# Side-chain replacements in an antibody Fv modelled against a CPXCG motif protein

The target was a CPXCG motif-containing cysteine-rich protein from Pseudomonadota: MKELTEKSISCPYCGETIEVLIDSTDLDEEYIEDCQVCCKPINFLVSESIDGEITVSVYSEDDAY

The starting Fv had these heavy (HC) and light (LC) chains, each numbered sequentially: VH: EVQLVESGGGLVQPGGSLRLSCAASGFTFNYGYMHWVRQAPGKGLEWVAEFRYVTGPTYYADSVKGRFTISADTSKNTAYLQMNSLRAEDTAVYYCARGKSNPRRPMYRGPIEYWGQGTLVTVSS VL: DIQMTQSPSSLSASVGDRVTITCRASQSIGSLLAWYQQKPGKAPKLLIYSADKLQSGVPSRFSGSRSGTDFTLTISSLQPEDFATYYCQQDFGNLRTFGQGTKVEIK

This is the structural model for those sequences.
Amino acid sequence: MKELTEKSISCPYCGETIEVLIDSTDLDEEYIEDCQVCCKPINFLVSESIDGEITVSVYSEDDAY
Amino acid sequence: EVQLVESGGGLVQPGGSLRLSCAASGFTFNYGYMHWVRQAPGKGLEWVAEFRYVTGPTYYADSVKGRFTISADTSKNTAYLQMNSLRAEDTAVYYCARGKSNPRRPMYRGPIEYWGQGTLVTVSS
Amino acid sequence: DIQMTQSPSSLSASVGDRVTITCRASQSIGSLLAWYQQKPGKAPKLLIYSADKLQSGVPSRFSGSRSGTDFTLTISSLQPEDFATYYCQQDFGNLRTFGQGTKVEIK
Repeated sequence: MKELTEKSISCPYCGETIEVLIDSTDLDEEYIEDCQVCCKPINFLVSESIDGEITVSVYSEDDAY
Repeated sequence: EVQLVESGGGLVQPGGSLRLSCAASGFTFNYGYMHWVRQAPGKGLEWVAEFRYVTGPTYYADSVKGRFTISADTSKNTAYLQMNSLRAEDTAVYYCARGKSNPRRPMYRGPIEYWGQGTLVTVSS
Repeated sequence: DIQMTQSPSSLSASVGDRVTITCRASQSIGSLLAWYQQKPGKAPKLLIYSADKLQSGVPSRFSGSRSGTDFTLTISSLQPEDFATYYCQQDFGNLRTFGQGTKVEIK
């Protein structure tokens, strides 16, 4: 079974802290999950930190401008 | 194996109503996204409606908003499109569709992956 | 609404040719674009998702790329079975929109 890691993120639209599951196979992937509070589409980018830890960047379509 | 089978298409007069059904197998309606997409004869694809099981909101193209209602019966694994106040421009093949989904990540919002065969709706006097 | 402008509307090519089709989004959509193939009388089939990810079971001659808001579907060596209409669709907004389609004809 592939390991799932729970991460807390802040929704870029409503500001609510939500918990999300990250699969190790998502490394270097960009995808959408809806906020479970406001239902708006959150963009996810899964990456690896300098220390080798899985990190998650989130943004809204509005973060582009 | 995911399969989607539409039914309920037919000939209807302008102003009439019709309910389309989409029988699903190979997954359950307790997560993910369902869609209706239509294609007028000789024309391109037009996204019509989206149903989200977990959060509940529905979304509609402006061309059908207020006239069409997407819904589901999870006990029957069947999605529906109720079409009211039909117009000639609603004439199309209607496809039921399912987005890529992940049962462990029910908020995942993927592209449309599986399509039914389509059912023809003709709106004509 | 997010508009997807697809070009060309049609093209003709010979077996073995490299074919490119483009879509331009009216705003940033990240990499959240899919490509579909539709043959006459059939439902569409997913080819590419997330701009450049190949769907399982799709031949490797199909590829996708992104440059800003411009997206490209490439068929590296056109085959007779690739005669079809191709559509892009943005997956970013709540209202998912398709491009107008590109009809590919084999000479």

Every structure and effect reported here came from computational prediction rather than measurement.

(1) Once HC Arg105Val was in the sequence, predicted affinity was lower. In the baseline, which was the starting design, this CDR-H3 arginine formed salt bridges with target Asp26 and Glu33 and hydrogen-bonded to target Tyr31 while lying against it. Valine is short and uncharged, so it presumably could not serve this acidic patch, although the variant could not be placed reliably on the target. The baseline was retained.

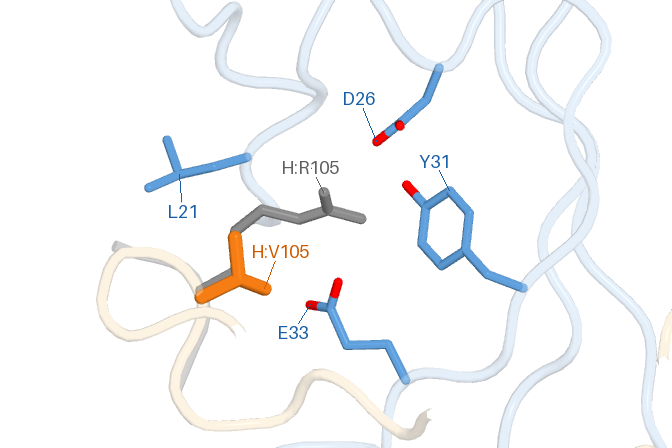
HC Arg105Val near target Asp26, Tyr31 and Glu33, with the old side chain in gray, the new one in orange and target residues in blue. The close-ups each come from a single predicted structure, whose polar contacts are dashed; a bond that most other predictions lack is treated as absent in the text.

(2) Modelling suggested that, upon LC Leu32Ile, the binder retained about the same affinity. The CDR-L1 leucine rested against target Ile32, and isoleucine extended this contact to target Glu30 and Tyr31. Elsewhere, HC Tyr59 gained a hydrogen bond to the backbone of target Cys39, LC Ser28 met target Tyr65, and LC Phe92 met target Tyr59. These additions brought no clear benefit, and leucine stayed.

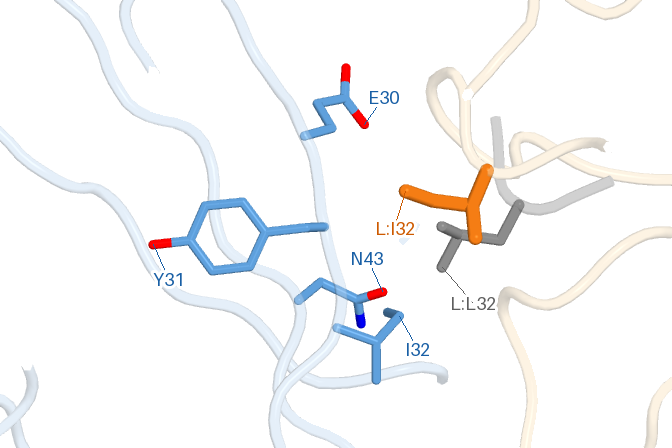
LC Leu32Ile with target Glu30, Tyr31, Ile32 and Asn43.

(3) If LC Leu32Ser were made, binding would probably be compromised. No dependable model of this complex emerged. Since isoleucine had been tolerated, the likely explanation was that target Ile32 needed a sizeable nonpolar partner, which a small polar serine could not supply. The baseline was unchanged.

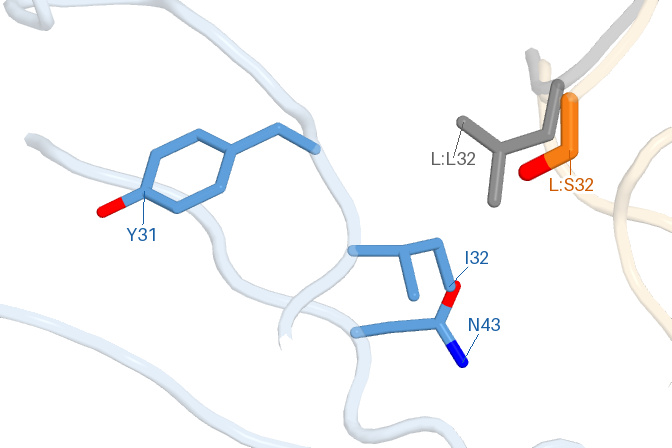
LC Leu32Ser, laid onto the earlier design's pose, with target Tyr31, Ile32 and Asn43.

(4) With HC Arg105Asn in place, computed affinity was far lower, and the binding arrangement was uncertain. Asparagine can form hydrogen bonds, but like valine it lacks the charge and length with which arginine engaged target Asp26, Glu33 and Tyr31. Polarity alone therefore seemed insufficient, and arginine was kept.

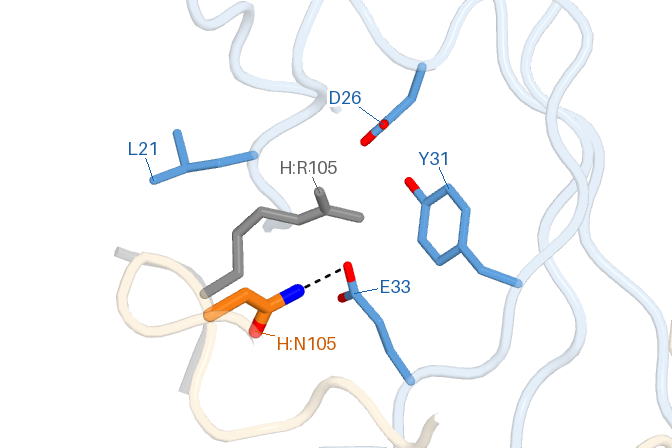
HC Arg105Asn with target Leu21, Asp26, Tyr31 and Glu33.

(5) Modelling suggested that, upon LC Phe92Leu, the binder gained affinity. The CDR-L3 phenylalanine lay against target Asn43 and Glu61, whereas leucine lay against Glu61 and Ala64. LC Ser31 gained a backbone hydrogen bond to target Glu30, and LC Arg66 bonded to the backbone of target Tyr65, although LC Lys53 lost its salt bridge with target Glu29. A smaller, nonaromatic side chain may have let the light chain settle more closely. This variant became the baseline.

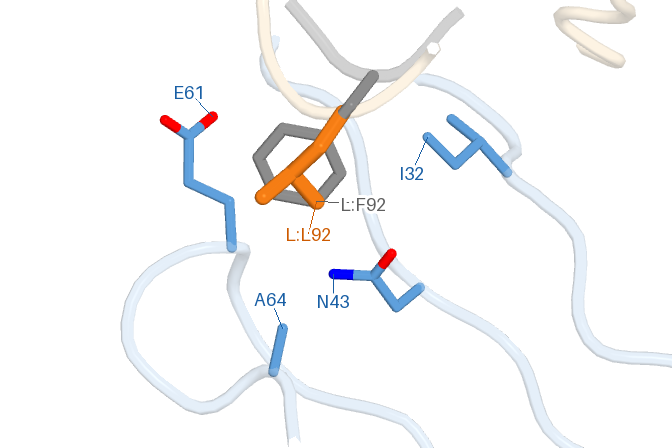
LC Phe92Leu with target Ile32, Asn43, Glu61 and Ala64.

(6) If LC Ser31Lys were made, binding would probably be weakened. The backbone hydrogen bond from this CDR-L1 position switched from target Glu30 to Glu61, and LC Leu92 lost contact with target Ala64. This suggested that the binder had shifted, and the added positive charge found no salt bridge despite the acidic surface. Serine was retained.

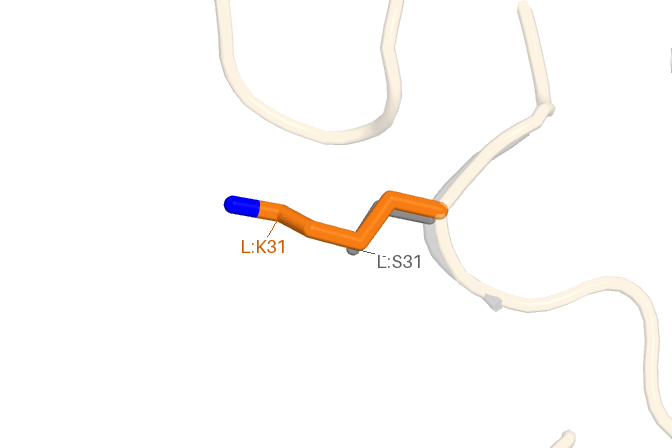
LC Ser31Lys, with the old binder laid onto the new pose and no target residue close enough to be drawn.

(7) Once HC Gly32Ala, HC Met107Arg, LC Gly30Leu and LC Leu92Phe were all in the sequence, predicted affinity fell sharply, and no trustworthy complex was obtained. In the baseline, HC Met107 paired its backbone with target Asp34 and leaned on Asp34 and Gln36. LC Gly30 grazed target Glu30, Ala64 and Tyr65, leaving perhaps little room for leucine, while HC Gly32 had no consistent contact. Restoring phenylalanine undid the replacement of trial 5, but the size of the loss could not be assigned to any one change. None was carried forward.

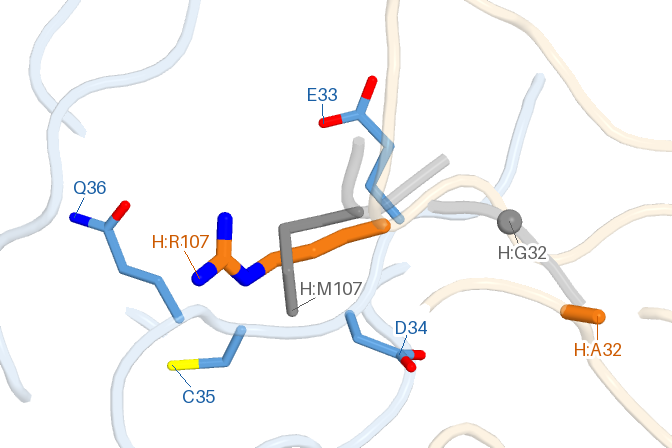
HC Met107Arg and HC Gly32Ala with target Glu33, Asp34, Cys35 and Gln36.

(8) Modelling suggested that, upon HC Tyr33Phe, affinity was essentially maintained. Removing the hydroxyl from this CDR-H1 residue eliminated its hydrogen bond to target Asp34 and left only a glancing contact. That bond apparently contributed little, but with nothing gained the baseline kept tyrosine.

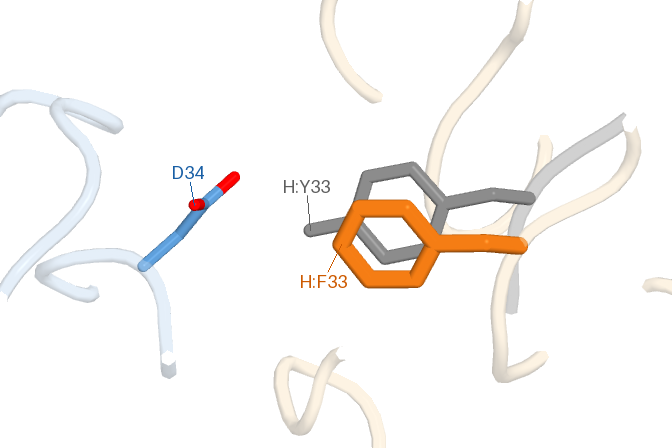
HC Tyr33Phe with target Asp34.

(9) If HC Tyr59Leu were made, binding would probably be little affected. The CDR-H2 tyrosine only brushed target Cys39, and leucine made no persistent contact. The position appeared peripheral, and the baseline stood.

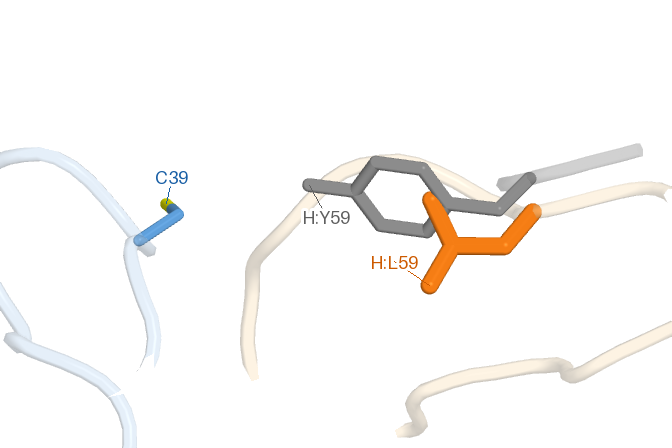
HC Tyr59Leu with target Cys39.

(10) With LC Asp91Arg in the sequence, computed affinity was higher. Both residues at this CDR-L3 position made only marginal contact with target Ile32, so direct contacts did not explain the gain. Elsewhere, HC Arg109 came to rest against target Asp34, and LC Ser31 against target Glu30. Exchanging a negative charge for a positive one may have suited the acidic target or repositioned neighbouring loops. Arginine entered the baseline.

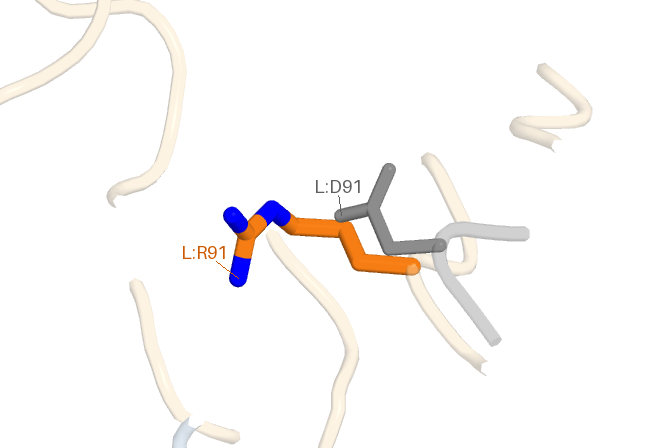
LC Asp91Arg, with no target residue close enough to be drawn.

(11) Modelling suggested that, upon LC Ser31Lys in this new baseline, the binder lost affinity. Lysine preserved the backbone hydrogen bond to target Glu30 and added a bond to the backbone of target Asp28, while LC Ser50 gained contact with target Glu29. However, position 31 no longer nestled against Glu30, and LC Ser28 parted from target Tyr65. These losses may have outweighed the additions, and serine again stayed.

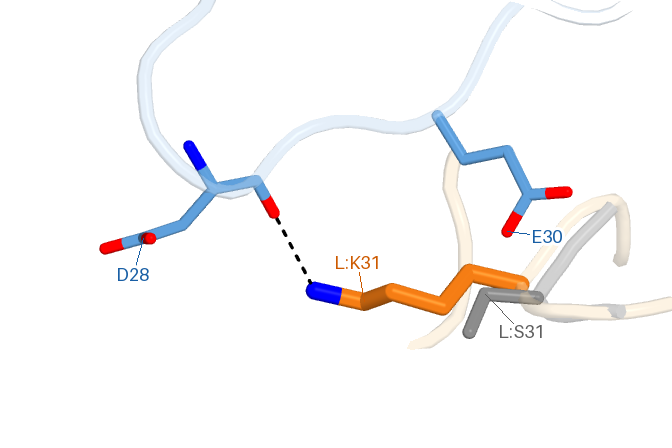
LC Ser31Lys with target Asp28 and Glu30.

(12) If HC Tyr108Phe, LC Lys53Thr, LC Leu92Val and LC Asn94Lys were made together, binding would probably be severely compromised. In the baseline, HC Tyr108 lay against target Tyr31 and Glu33, and LC Lys53 contacted target Asp28 and Glu29, bonding to the Asp28 backbone. LC Leu92 met target Glu61 and Ala64, and LC Asn94 met target Pro41. The variant's placement was too uncertain to show which contacts survived, and no replacement was tested alone. The set was discarded.

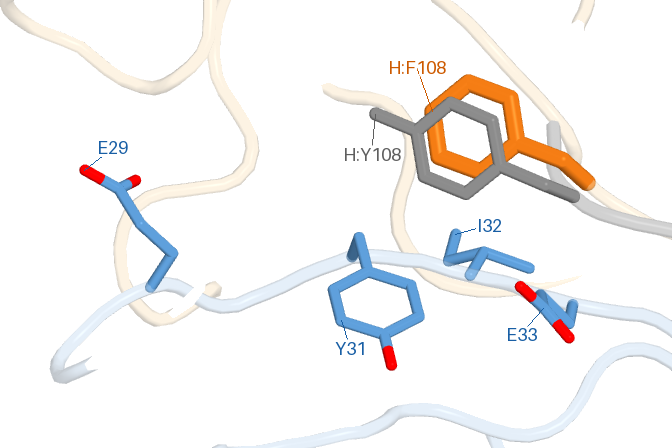
HC Tyr108Phe with target Glu29, Tyr31, Ile32 and Glu33.

(13) Once HC Gly32Ala, HC Pro57Asn, LC Ser28Ala and LC Ser31Lys were in the sequence, predicted affinity was higher. HC position 32 still had no regular contact, while HC Asn57 came to graze target Cys39. LC Ala28 kept serine's contact with target Tyr65, which LC Arg66 now also lay against. LC Lys31 bonded to the backbone of target Asp28 and, unlike in trial 11, preserved both the hydrogen bond and the packing with target Glu30. HC Arg105 exchanged a bond to the backbone of target Leu21 for packing against that residue. Because lysine alone had twice been unfavourable, its effect seemed to depend on its companions, and no single replacement could be credited. All four joined the baseline.

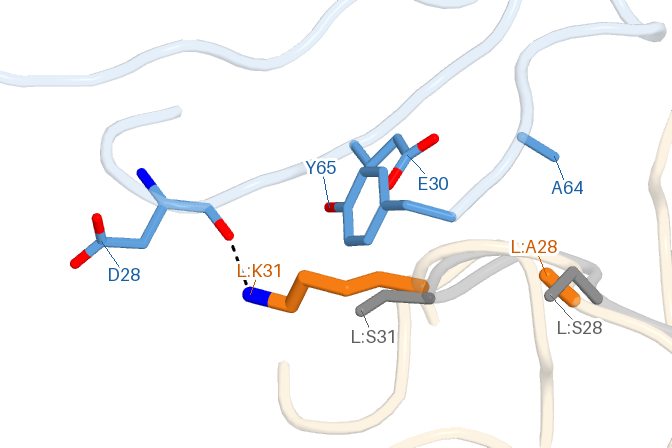
LC Ser31Lys and LC Ser28Ala with target Asp28, Glu30, Ala64 and Tyr65.

(14) Modelling suggested that, upon LC Lys31Ala, LC Ser50Thr, LC Leu92Lys and LC Asn94Gln, the binder lost much of its affinity. LC Ala31 kept only the backbone bond to target Glu30. LC Thr50 touched Glu30 but lacked serine's bond to its backbone and contact with target Glu29. LC Lys92 and LC Gln94 each hydrogen-bonded to target Glu61, but position 92 lost target Ala64. Elsewhere, HC Arg52 met target Asp34 and HC Arg105 met target Tyr31, while HC Arg109 lost its salt bridge with Asp34, LC Ala28 left target Tyr65, and LC Tyr49 left Glu29. A looser hold on target residues 28 to 30 was a plausible cause, though individual effects were inseparable. The baseline was retained.

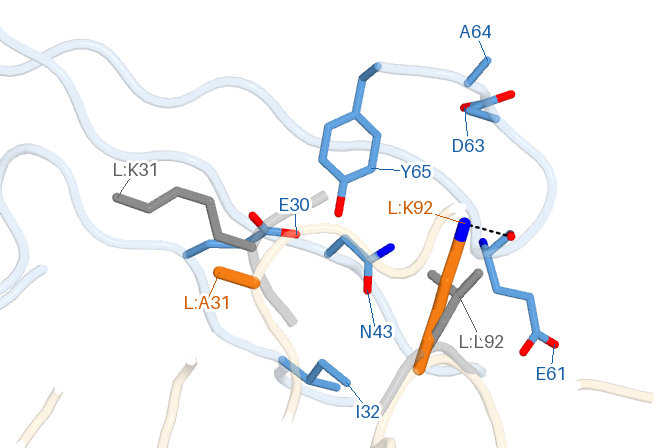
LC Leu92Lys and LC Lys31Ala with target residues including Glu30, Asn43, Glu61 and Ala64.

(15) If LC Leu92Gln were made, binding would probably be about the same. Glutamine kept the contact with target Glu61 and traded that with Ala64 for a hydrogen bond to target Asn43, while HC Arg105 settled against target Tyr31. The site seemed to accept a medium-sized side chain whether polar or not. Leucine remained.

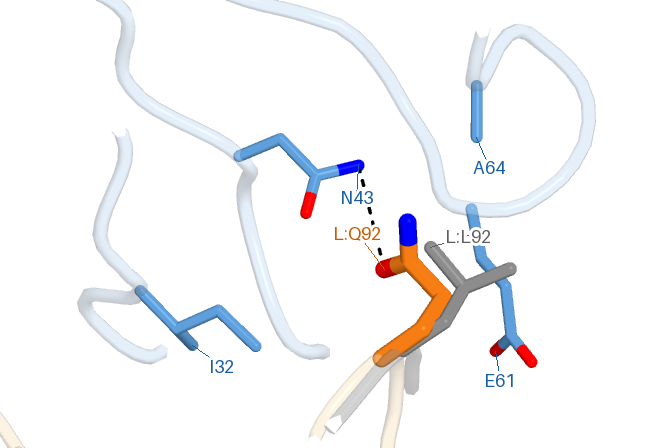
LC Leu92Gln with target Ile32, Asn43, Glu61 and Ala64.

(16) With LC Ser50Tyr in place, computed affinity was much lower. The CDR-L2 serine sat against target Glu29 and bonded to the backbone of Glu30. Tyrosine instead lay against target Tyr31, as did HC Arg105, and LC Lys31 lost its hold on target Asp28 and Glu30. The bulky ring probably pushed the light chain off this stretch, and serine was kept.

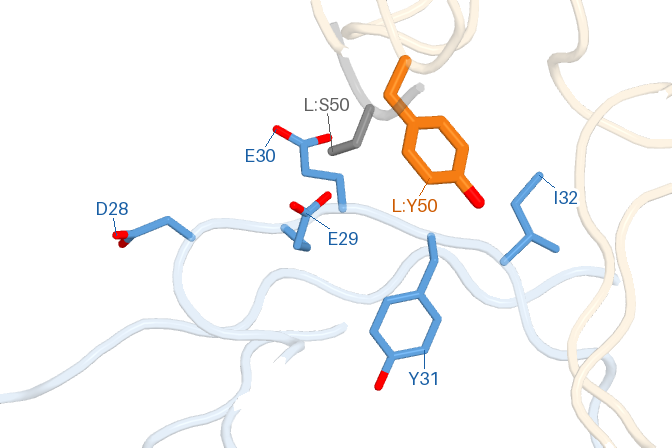
LC Ser50Tyr with target Asp28, Glu29, Glu30, Tyr31 and Ile32.

(17) Modelling suggested that, upon LC Gly93Pro, the binder suffered a large loss of affinity. Proline pressed against target Ile32, Pro41 and Glu61, which glycine had only skimmed, and HC Arg105 gained contacts with target Leu21 and Tyr31. Yet LC Leu92 lost target Glu61 and Ala64, and LC Asn94 lost Pro41. The rigid ring presumably distorted CDR-L3 or held it away from the surface. The baseline was unchanged.

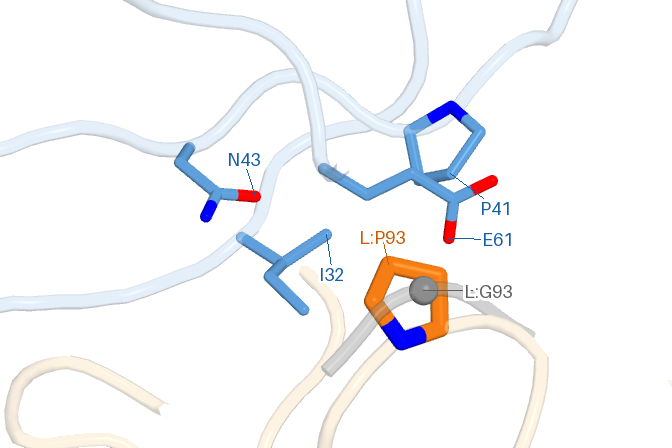
LC Gly93Pro with target Ile32, Pro41, Asn43 and Glu61.

The best design was that of trial 13, carrying HC Gly32Ala and Pro57Asn with LC Ser28Ala, Ser31Lys, Asp91Arg and Phe92Leu. Its interface was modelled with confidence, and it was predicted to bind far better than the starting Fv. Its sequence was: VH: EVQLVESGGGLVQPGGSLRLSCAASGFTFNYAYMHWVRQAPGKGLEWVAEFRYVTGNTYYADSVKGRFTISADTSKNTAYLQMNSLRAEDTAVYYCARGKSNPRRPMYRGPIEYWGQGTLVTVSS VL: DIQMTQSPSSLSASVGDRVTITCRASQAIGKLLAWYQQKPGKAPKLLIYSADKLQSGVPSRFSGSRSGTDFTLTISSLQPEDFATYYCQQRLGNLRTFGQGTKVEIK

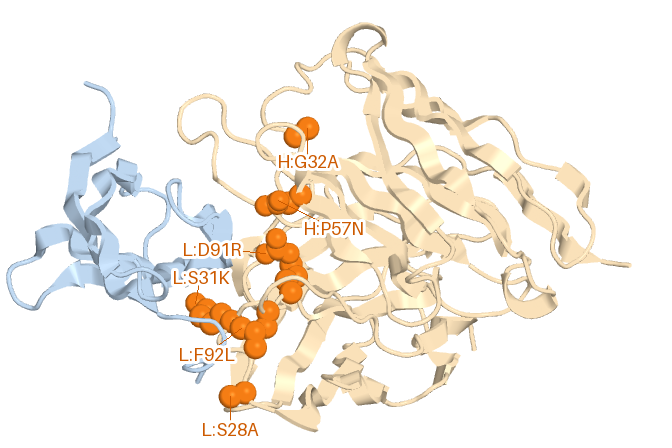
The whole final complex, with the target in pale blue, the binder in pale orange and side chains that differ from the start as orange spheres.

Overall, the predictions favoured a binder that followed the target's acidic stretch from Asp26 to Asp34. HC position 105 needed a long, positive side chain, with arginine engaging target Asp26, Glu33 and Tyr31. HC Met107 and Arg109 paired their backbones with target Asp34 and Ile32, and HC Tyr108 lay between them, although none was varied alone. In the light chain, the models favoured leucine or isoleucine at 32 against target Ile32, a small serine at 50 beside target Glu29 and Glu30, arginine over aspartate at 91, leucine or glutamine at 92, and glycine at 93. Lysine at LC 31 was favoured only alongside the other replacements of trial 13, while the HC Tyr33 hydroxyl and HC Tyr59 ring appeared dispensable. The predictions argued against short neutral residues at HC 105, serine at LC 32, aromatic bulk at LC 50 or 92, and proline at LC 93, and against accepting a new contact at the expense of neighbouring ones.